Side-chain preferences of an antibody Fv against MobC

A single tryptophan stood out on the helical face of the target, the bacterial plasmid mobilization relaxosome protein MobC. Leucines and a tyrosine shared the site with several arginines and other polar residues.

Target sequence: MSNVKPANERQVKRINFRLDQTEYTKLKLSAETYGLTVSNYAKKLALNSKLQQPYFDHTATKELLLELSRQGTNLNQVARQLNQQPEMPQTAQLLAALQATREEYRKLWQQLQK

Starting Fv: VH: QVQLQESGPGLVKPSETLSLTCTVSGFSVSGYYWHWVRQAPGKGLEWLGVIYFSGRTDYNTPFTSRLTISVDTSKNQFSLKLSSVTAADTAVYYCAREDFLYFDHWGQGTLVTVSS VL: EIVLTQSPDFQSVTPKEKVTITCRASQSVVLIIHWYQQKPDQSPKLLIKHDSTLESGIPSRFSGSGSGTDFTLTINSLEAEDAATYYCQQYYGTQFTFGQGTKLEIK

Here is the predicted structure of the unmutated complex.
């Protein structure tokens, strides 16, 4: 009886990484909870996990969105003052710069929500 | 002292184009973001779309094929056109100014009825 | 697409009671919520922006908070003039959406 798997199913590649004692103990205890060897547990986690491109966790993201909101409101306060003084020199140029900044804040908002 | 006022026909026939104008007083339309929101009788608020400083627009997805928002800076106005209307488009239509991702000023609203 | 679901749809309330209205997002994404009040035959009026910041001129009995996908508007001693429909609103992607509304009536 042959136990040889097709070439694309053979386990011939190896990954190594180092852990300090605290990290190893945690991984070992977790693996034991599931009845797995440390190596098999780590492999299962790596293959079954969905790795996203996280910038921040949800708590940090919320804090950043709140700060972005405050800065956006501040920019809009300046824009409102400029809008009320159309005769002031450079008003059109300053408003355009503020609008470009607000567009960048909106793009950053969208990225932070991913 | 920003004031927004909707205007346009209150009655529109099915299959025709609903056309509304928002006149802005006490504030220039240039350099801000302007929205249309509607409310069918007895129902909630429904966002329709926005026109950005650049003239770019974003529309609520079900309306992308029927909705056009535009701005006329010489009249300090922005406008809504909704084509191919049905009775389901009967609503009070509001124009609104966006601060940063929320609506700080609203018009009084104008009822548009779609009926033969 | 983000759907905001408010609870309750309707509540008959007594003056001086504390009233809590909830707004729940359909997806586990990070949102910022704004709240509006609409009295009968009037335009909506901004009450609270950025989850919890009162708009200028809004009485301090109104407050807002949010955690995760759950957001609340609280009226800490209802006045008769607070009879209205309340809406939450958010921005995600290119889309602005409102909750379906919560109507408060005075009993």
């Amino acid at each position: 009886m042959s136990n040889v798997k097709p070439a694309n199913e053979r386990q011939v590649k190896r990954i190594n990484f180092r852990l300090d004692q605290t990290e190893y103990t945690k991984l070992k205890l977790s693996a034991e909870t599931y009845g797995l060897t440390v190596s098999n547990y780590a492999k299962k986690l790596a293959l079954n996990s969905k790795l996203q491109q996280p910038y921040f966790d949800h708590t940090a993201t919320k804090e950043l969105l709140l700060e972005l909101s405050r800065q956006g409101t501040n920019l809009n306060q300046v824009a409102r003052q400029l809008n009320q003084q159309p005769e002031m020199p450079q008003t059109a140029q300053l408003l355009a710069a503020l609008q470009a900044t607000r567009e960048e804040y909106r793009k950053l908002w969208q990225q932070l929500q991913k | 002292q920003v004031q927004l006022q909707e205007s346009g026909p209150g009655l529109v026939k099915p299959s025709e184009t609903l056309s509304l104008t928002c006149t802005v007083s006490g504030f220039s339309v240039s350099g801000y973001y302007w929205h249309w929101v509607r409310q069918a009788p007895g129902k909630g608020l429904e966002w329709l779309g926005v026109i950005y400083f650049s003239g770019r627009t974003d529309y609520n997805t079900p309306f992308t094929s029927r909705l056009t928002i535009s701005v006329d800076t010489s009249k300090n106005q922005f406008s809504l056109k909704l084509s191919s209307v049905t009775a389901a488009d009967t609503a009070v239509y509001y124009c609104a100014r966006e601060d940063f991702l929320y609506f700080d000023h609203w018009g009084q609203g104008t009822l548009v009825t779609v009926s033969s | 697409e983000i759907v905001l679901t408010q609870s309750p749809d309707f509540q008959s309330v007594t003056p001086k009671e504390k009233v809590t209205i909830t707004c729940r997002a359909s997806q586990s994404v990070v949102l910022i919520i704004h709240w509006y009040q609409q009295k009968p035959d009037q335009s909506p009026k901004l009450l609270i922006k950025h989850d919890s910041t009162l708009e200028s001129g809004i009485p301090s009995r109104f407050s807002g908070s949010g955690s995760g996908t759950d957001f609340t508007l609280t009226i800490n001693s209802l006045e008769a003039e607070d009879a209205a429909t309340y809406y939450c609103q958010q921005y995600y992607g290119t889309q602005f959406t409102f909750g379906q509304g919560t109507k408060l009536e005075i009993k």

Binder residues carry the prefix H: or L: for the heavy or light chain, while target residues, such as that tryptophan, W109, carry none. Numbering runs sequentially along each chain and follows no antibody scheme. All structures and outcomes were computed predictions, and none came from an assay. Each step applied one or two swaps to the template, meaning the best design up to that point.

1. The first step combined H:G31→Y with L:G93→N. Both glycines had made backbone hydrogen bonds, H:G31 to Q99 and R102 and L:G93 to Q110. Relative to the template, predicted binding persisted essentially unchanged, and neither swap was kept. The tyrosine rested against L95 and the asparagine grazed Q113, so new packing may have offset the lost bonds.

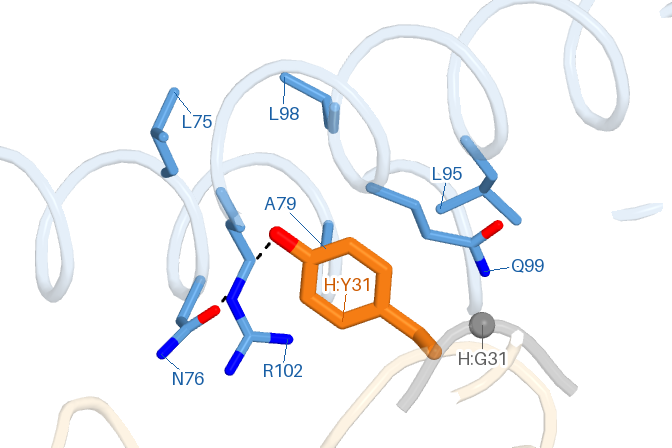
H:G31→Y, with the old side chain gray, the new one orange, and target residues including L95, Q99 and R102 blue. Here and below, any dashes link polar atoms that lie close in one sampled model; the discussion ignores those that don't recur across predictions.

2. H:F53→Q altered a ring lying against Q99. Alongside it, L:Y91→W replaced a tyrosine that lay against R106 and W109 and hydrogen-bonded to Q110 and, through its backbone, Q113. Modelled affinity afterwards was reduced, and the template stood. The glutamine still met Q99, and the tryptophan covered R106, W109 and Q110 without the tyrosine's hydrogen bonds. Either swap could have been responsible.

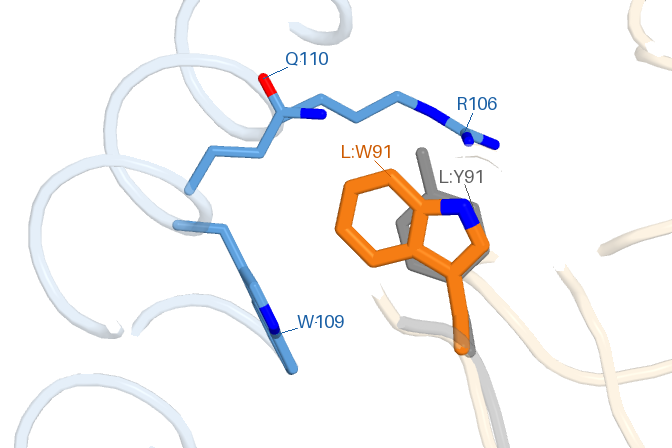
L:Y91→W beside target R106, W109 and Q110.

3. H:R56→K changed a salt-bridge partner of E103, while L:Q95→H changed a residue with no lasting target contact. The pair had no appreciable effect on predicted binding and was set aside. Neither new residue engaged the target steadily, which suggested that this salt bridge contributed little.

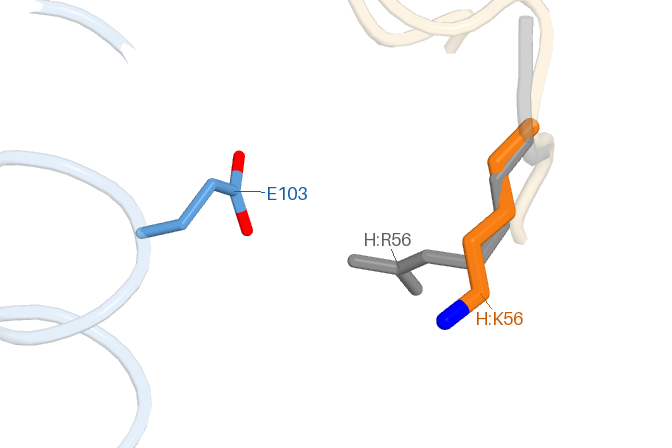
H:R56→K beside target E103.

4. L:Y91→D put a short acid in place of the ring that lay against R106 and W109. Incorporating it was predicted to reduce affinity sharply, so the tyrosine stayed. The complex could not be modelled reliably. One possible cause was the cost of stripping water from a carboxylate next to W109.

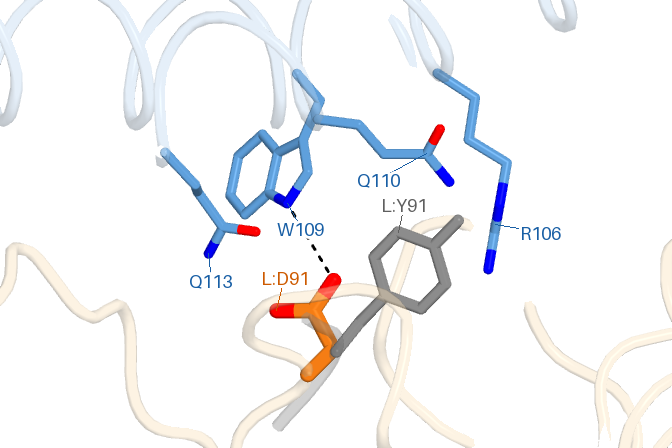
L:Y91→D with target R106, W109, Q110 and Q113.

5. L:Y91→V exchanged the same ring, and its hydrogen bond to Q110, for a small hydrophobic group. The swap was computed to be roughly affinity-neutral and was not adopted. Valine retained only the backbone bond to Q113, while new hydrogen bonds joined H:Y102 to T73 and the L:G93 backbone to Q113. The ring thus seemed dispensable here, perhaps because other residues compensated.

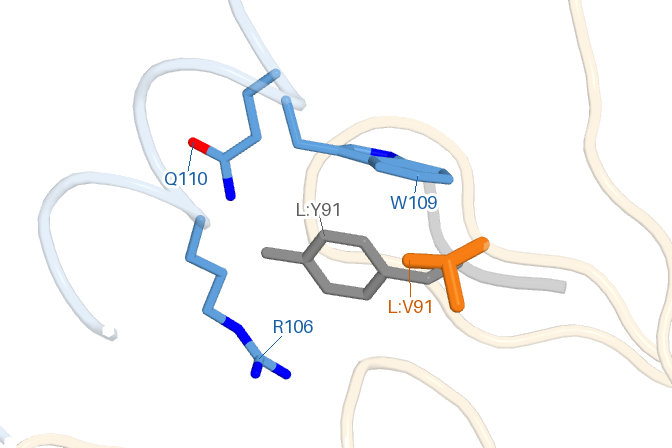
L:Y91→V beside target R106, W109 and Q110.

6. H:F100→K introduced a charge in the third heavy-chain loop, where phenylalanine had nestled among S69, G72, Y105 and W109. With lysine in place, predicted binding fell steeply, and the template was retained. No dependable binding geometry emerged, but an ammonium group was probably ill suited to a hollow lined partly by aromatic rings.

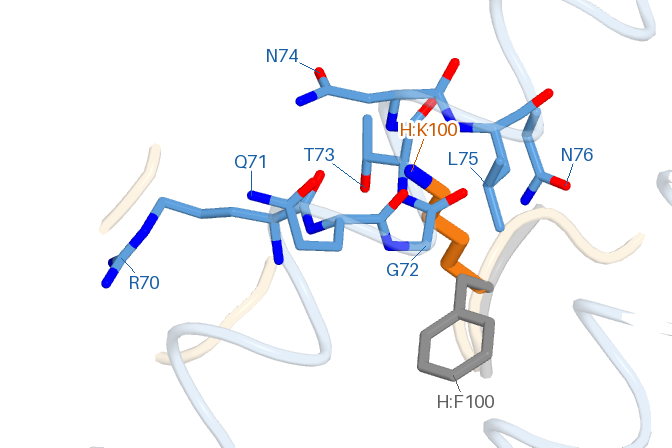
H:F100→K laid onto the earlier design's pose, with target residues R70 through N76.

7. L:Y91→K placed a positive charge where the tyrosine had touched R106, W109 and Q110. Against the template, modelled binding deteriorated, and the swap was dropped. The backbone bond to Q113 survived, but the ring's packing was gone and the lysine sat close to R106. Since valine had been tolerated, repulsion and the burial of charge were likelier causes than loss of the ring.

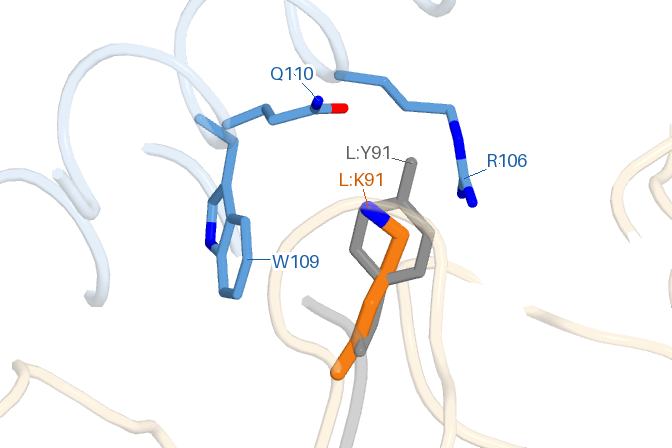
L:Y91→K beside target R106, W109 and Q110.

8. H:F100→S and H:L101→H made two hydrophobic neighbours more polar. Both had contacted W109, and the phenylalanine also S69, G72 and Y105. Predicted affinity after these swaps was greatly reduced, and neither was kept. The binder could not be placed with confidence. Loss of the nonpolar cover over W109 was a plausible cause, although the two effects could not be separated.

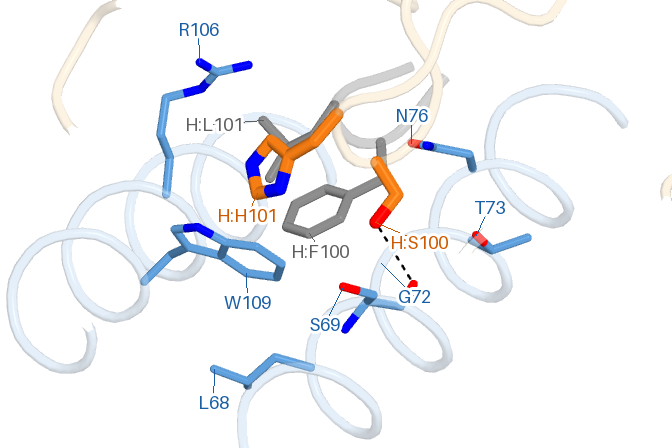
H:F100→S and H:L101→H with target residues including S69, G72 and W109.

9. H:F100→L kept a hydrophobic side chain but removed the ring that reached Y105 and W109. It weakened predicted binding and was discarded. Leucine still touched S69 and G72 but reached neither aromatic residue, and the first heavy-chain loop lost hydrogen bonds to N76, N83 and Q99. The hollow apparently called for a ring's shape as well as hydrophobicity.

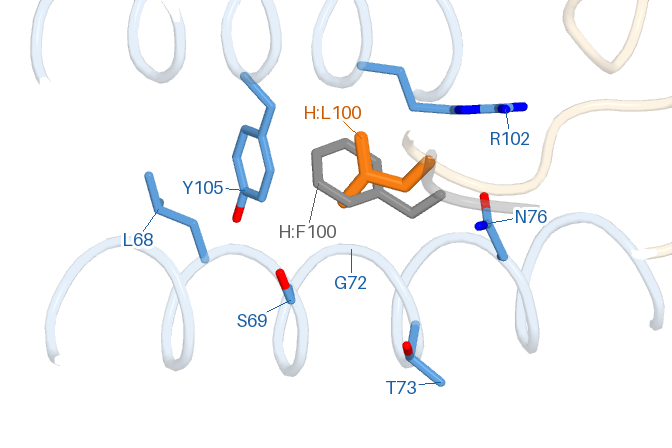
H:F100→L among target residues including S69, G72 and Y105.

10. H:Y33→D replaced a tyrosine that hydrogen-bonded to E103 and leaned on R106. Incorporating it was predicted to boost affinity, and this variant became the template. The aspartate formed salt bridges with R102 and R106, while H:F100 gained packing against both arginines and H:F53 against E103. A compact acid probably complemented this positive patch better than a neutral ring had.

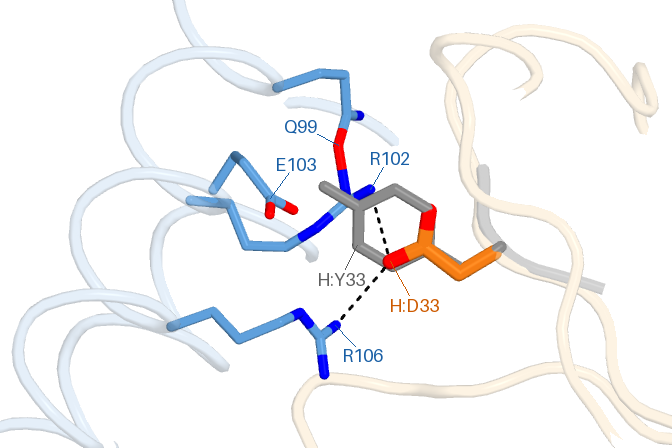
H:Y33→D beside target Q99, R102, E103 and R106.

11. H:D99→N and L-to-P swap H:L101→P flanked H:F100. The aspartate had hydrogen-bonded to N76 and paired with R80, and the leucine had touched W109. Together the swaps were computed to be affinity-enhancing, and both entered the template. The asparagine instead packed against and hydrogen-bonded to T73, while proline maintained the W109 contact. Proline may have stiffened the loop, but neither swap was tested alone.

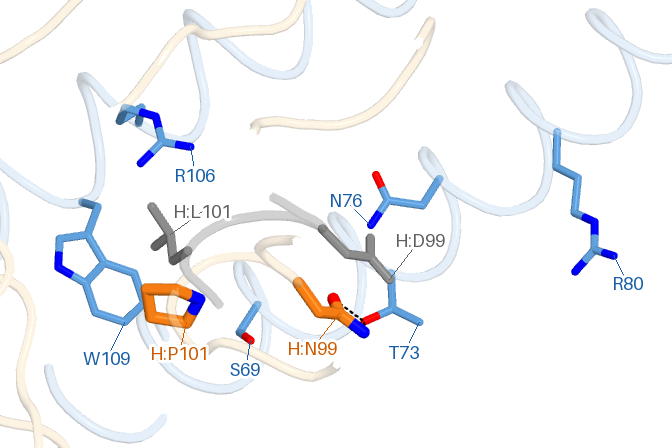
H:D99→N and H:L101→P with target residues including T73, N76, R80 and W109.

12. H:S30→D changed a residue whose backbone bonded to N83. L:Y91→F removed the hydroxyl from a tyrosine that now hydrogen-bonded to R106 as well as Q110. With both in place, expected binding fell markedly, and the template stood. The N83 bond remained, and L:F91 kept W109 and Q113 but lost R106 and Q110. H:F100 also slipped from L68 and Y105. Given the earlier tolerance of valine, the missing hydroxyl alone was a doubtful explanation.

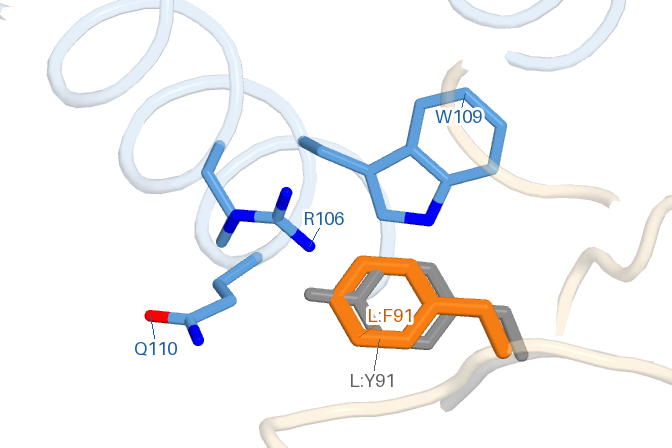
L:Y91→F beside target R106, W109 and Q110.

13. H:R56→N removed an arginine paired with E103 but close to R106, and H:F100→L removed the ring now seated against L68, Y105, R106 and W109. Relative to the template, predicted binding deteriorated, and both were rejected. The asparagine found no stable partner, and leucine lost L68 and Y105. This echoed step 9, though a contribution from H:R56→N could not be excluded.

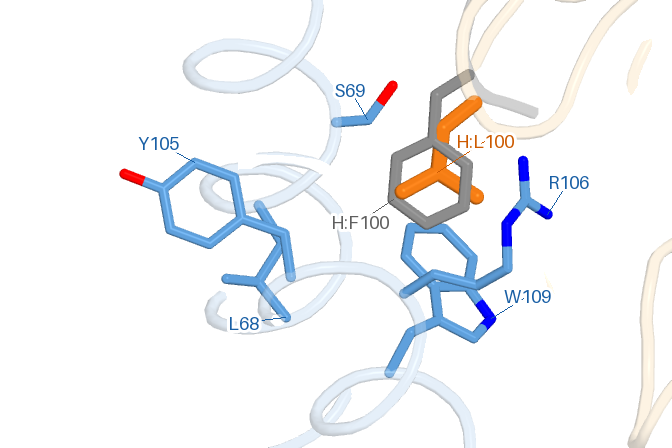
H:F100→L among target L68, S69, Y105, R106 and W109.

14. H:F27→E changed a residue that no longer touched the target steadily, and H:R56→K again replaced the arginine near E103 and R106. Modelled affinity afterwards was improved, and both swaps passed into the template. The glutamate lay against R80, the lysine only brushed E103, and the H:E98 backbone gained a bond to N76. An acid near R80 may have helped even without a salt bridge, as may reduced repulsion at R106. The lysine had brought no gain in step 3, but its context there differed.

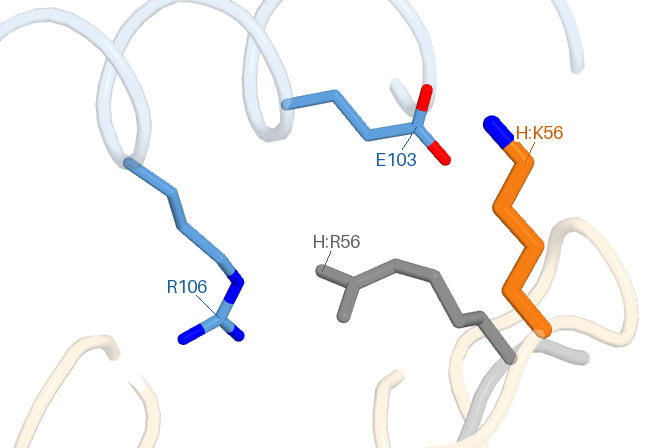
H:R56→K beside target E103 and R106.

15. H:G31→E added an acid at a glycine whose backbone bonded to R102. It severely weakened predicted binding and was not retained. The glutamate kept that bond, touched A79 and R80, and hydrogen-bonded to N83. However, H:E27 lost R80, H:S30 lost N83 and H:Y32 lost A79. Because tyrosine had been accommodated in step 1, competition with these neighbours seemed likelier than a strict need for glycine.

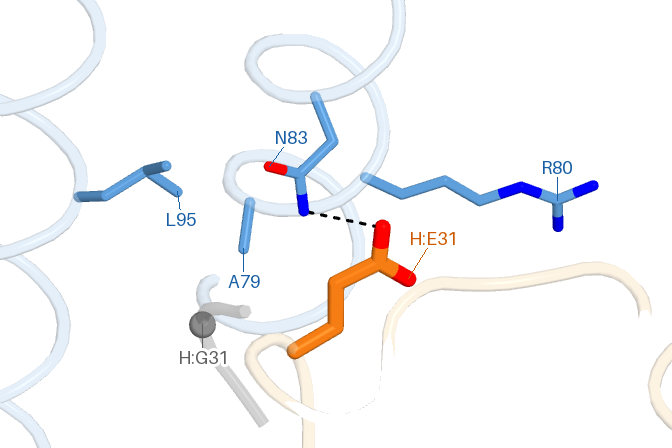
H:G31→E beside target A79, R80, N83 and L95.

16. H:R97→Y replaced an arginine in glancing contact with N76. H:E98→R reversed the charge of a residue that paired with R106 and bonded to N76 through its backbone. Incorporating both was predicted to reduce affinity greatly, so the template was unchanged. The tyrosine hydrogen-bonded to R80, but the new arginine merely skimmed N76. Losing an acid that faced R106 was a plausible cause, although that swap was not isolated.

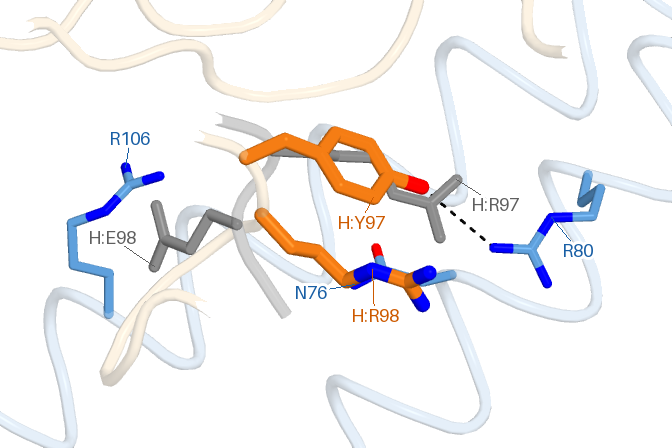
H:R97→Y and H:E98→R with target N76, R80 and R106.

17. H:F100→W enlarged the ring set against L68, Y105, R106 and W109, while L:Y92→S shortened a side chain resting on Q113. The pair was computed to be strongly affinity-reducing and was discarded. Tryptophan added packing against S69 and G72 but lost the backbone bond to S69, and serine made only faint contacts. The first heavy-chain loop also lost contacts with A79, R80 and R102. The larger ring may have shifted the binder, or the lost Q113 packing may have mattered.

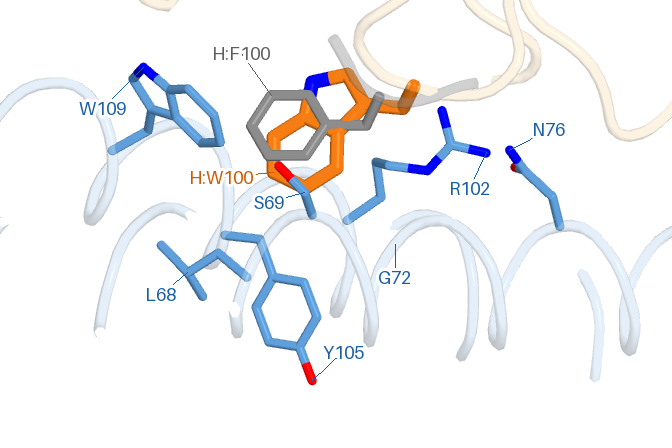
H:F100→W among target residues including L68, S69, G72, Y105 and W109.

The best design was the template from step 14, carrying H:F27→E, H:Y33→D, H:R56→K, H:D99→N and H:L101→P. It was predicted to bind far better than the starting Fv, and its interface was modelled with confidence.

Final Fv: VH: QVQLQESGPGLVKPSETLSLTCTVSGESVSGYDWHWVRQAPGKGLEWLGVIYFSGKTDYNTPFTSRLTISVDTSKNQFSLKLSSVTAADTAVYYCARENFPYFDHWGQGTLVTVSS VL: EIVLTQSPDFQSVTPKEKVTITCRASQSVVLIIHWYQQKPDQSPKLLIKHDSTLESGIPSRFSGSGSGTDFTLTINSLEAEDAATYYCQQYYGTQFTFGQGTKLEIK

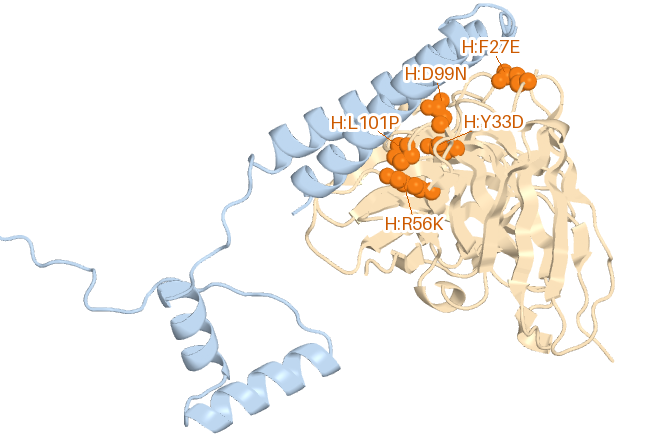
The whole final complex, with the target pale blue, the binder pale orange, and side chains that differ from the start as orange spheres.

Overall, the predictions favored a fitted hydrophobic centre bordered by well-placed acids. Phenylalanine at H:100 suited the hollow formed by L68, Y105 and W109, while H:P101, L:I32 and L:Y91 also covered the tryptophan. H:D33, the only gain traced to a single swap, paired with R102 and R106, with H:E98 also engaging R106. H:N99 at T73 and H:E27 at R80 were favored together with their respective partners, H:P101 and H:K56. The salt bridge from L:D51 to K62 appeared in both the starting and final designs but was never tested.

The predictions disfavored leucine or lysine at H:100 and either charge at L:91. Serine or tryptophan at H:100 and arginine at H:98 also fared poorly, though only in paired swaps. Acids needed particular positions, since glutamate at H:31 lowered predicted affinity and aspartate at H:30 belonged to an unfavorable pair. A side chain that gained contacts while its neighbours lost theirs could be a poor trade, so the modelled interface was best judged as a whole.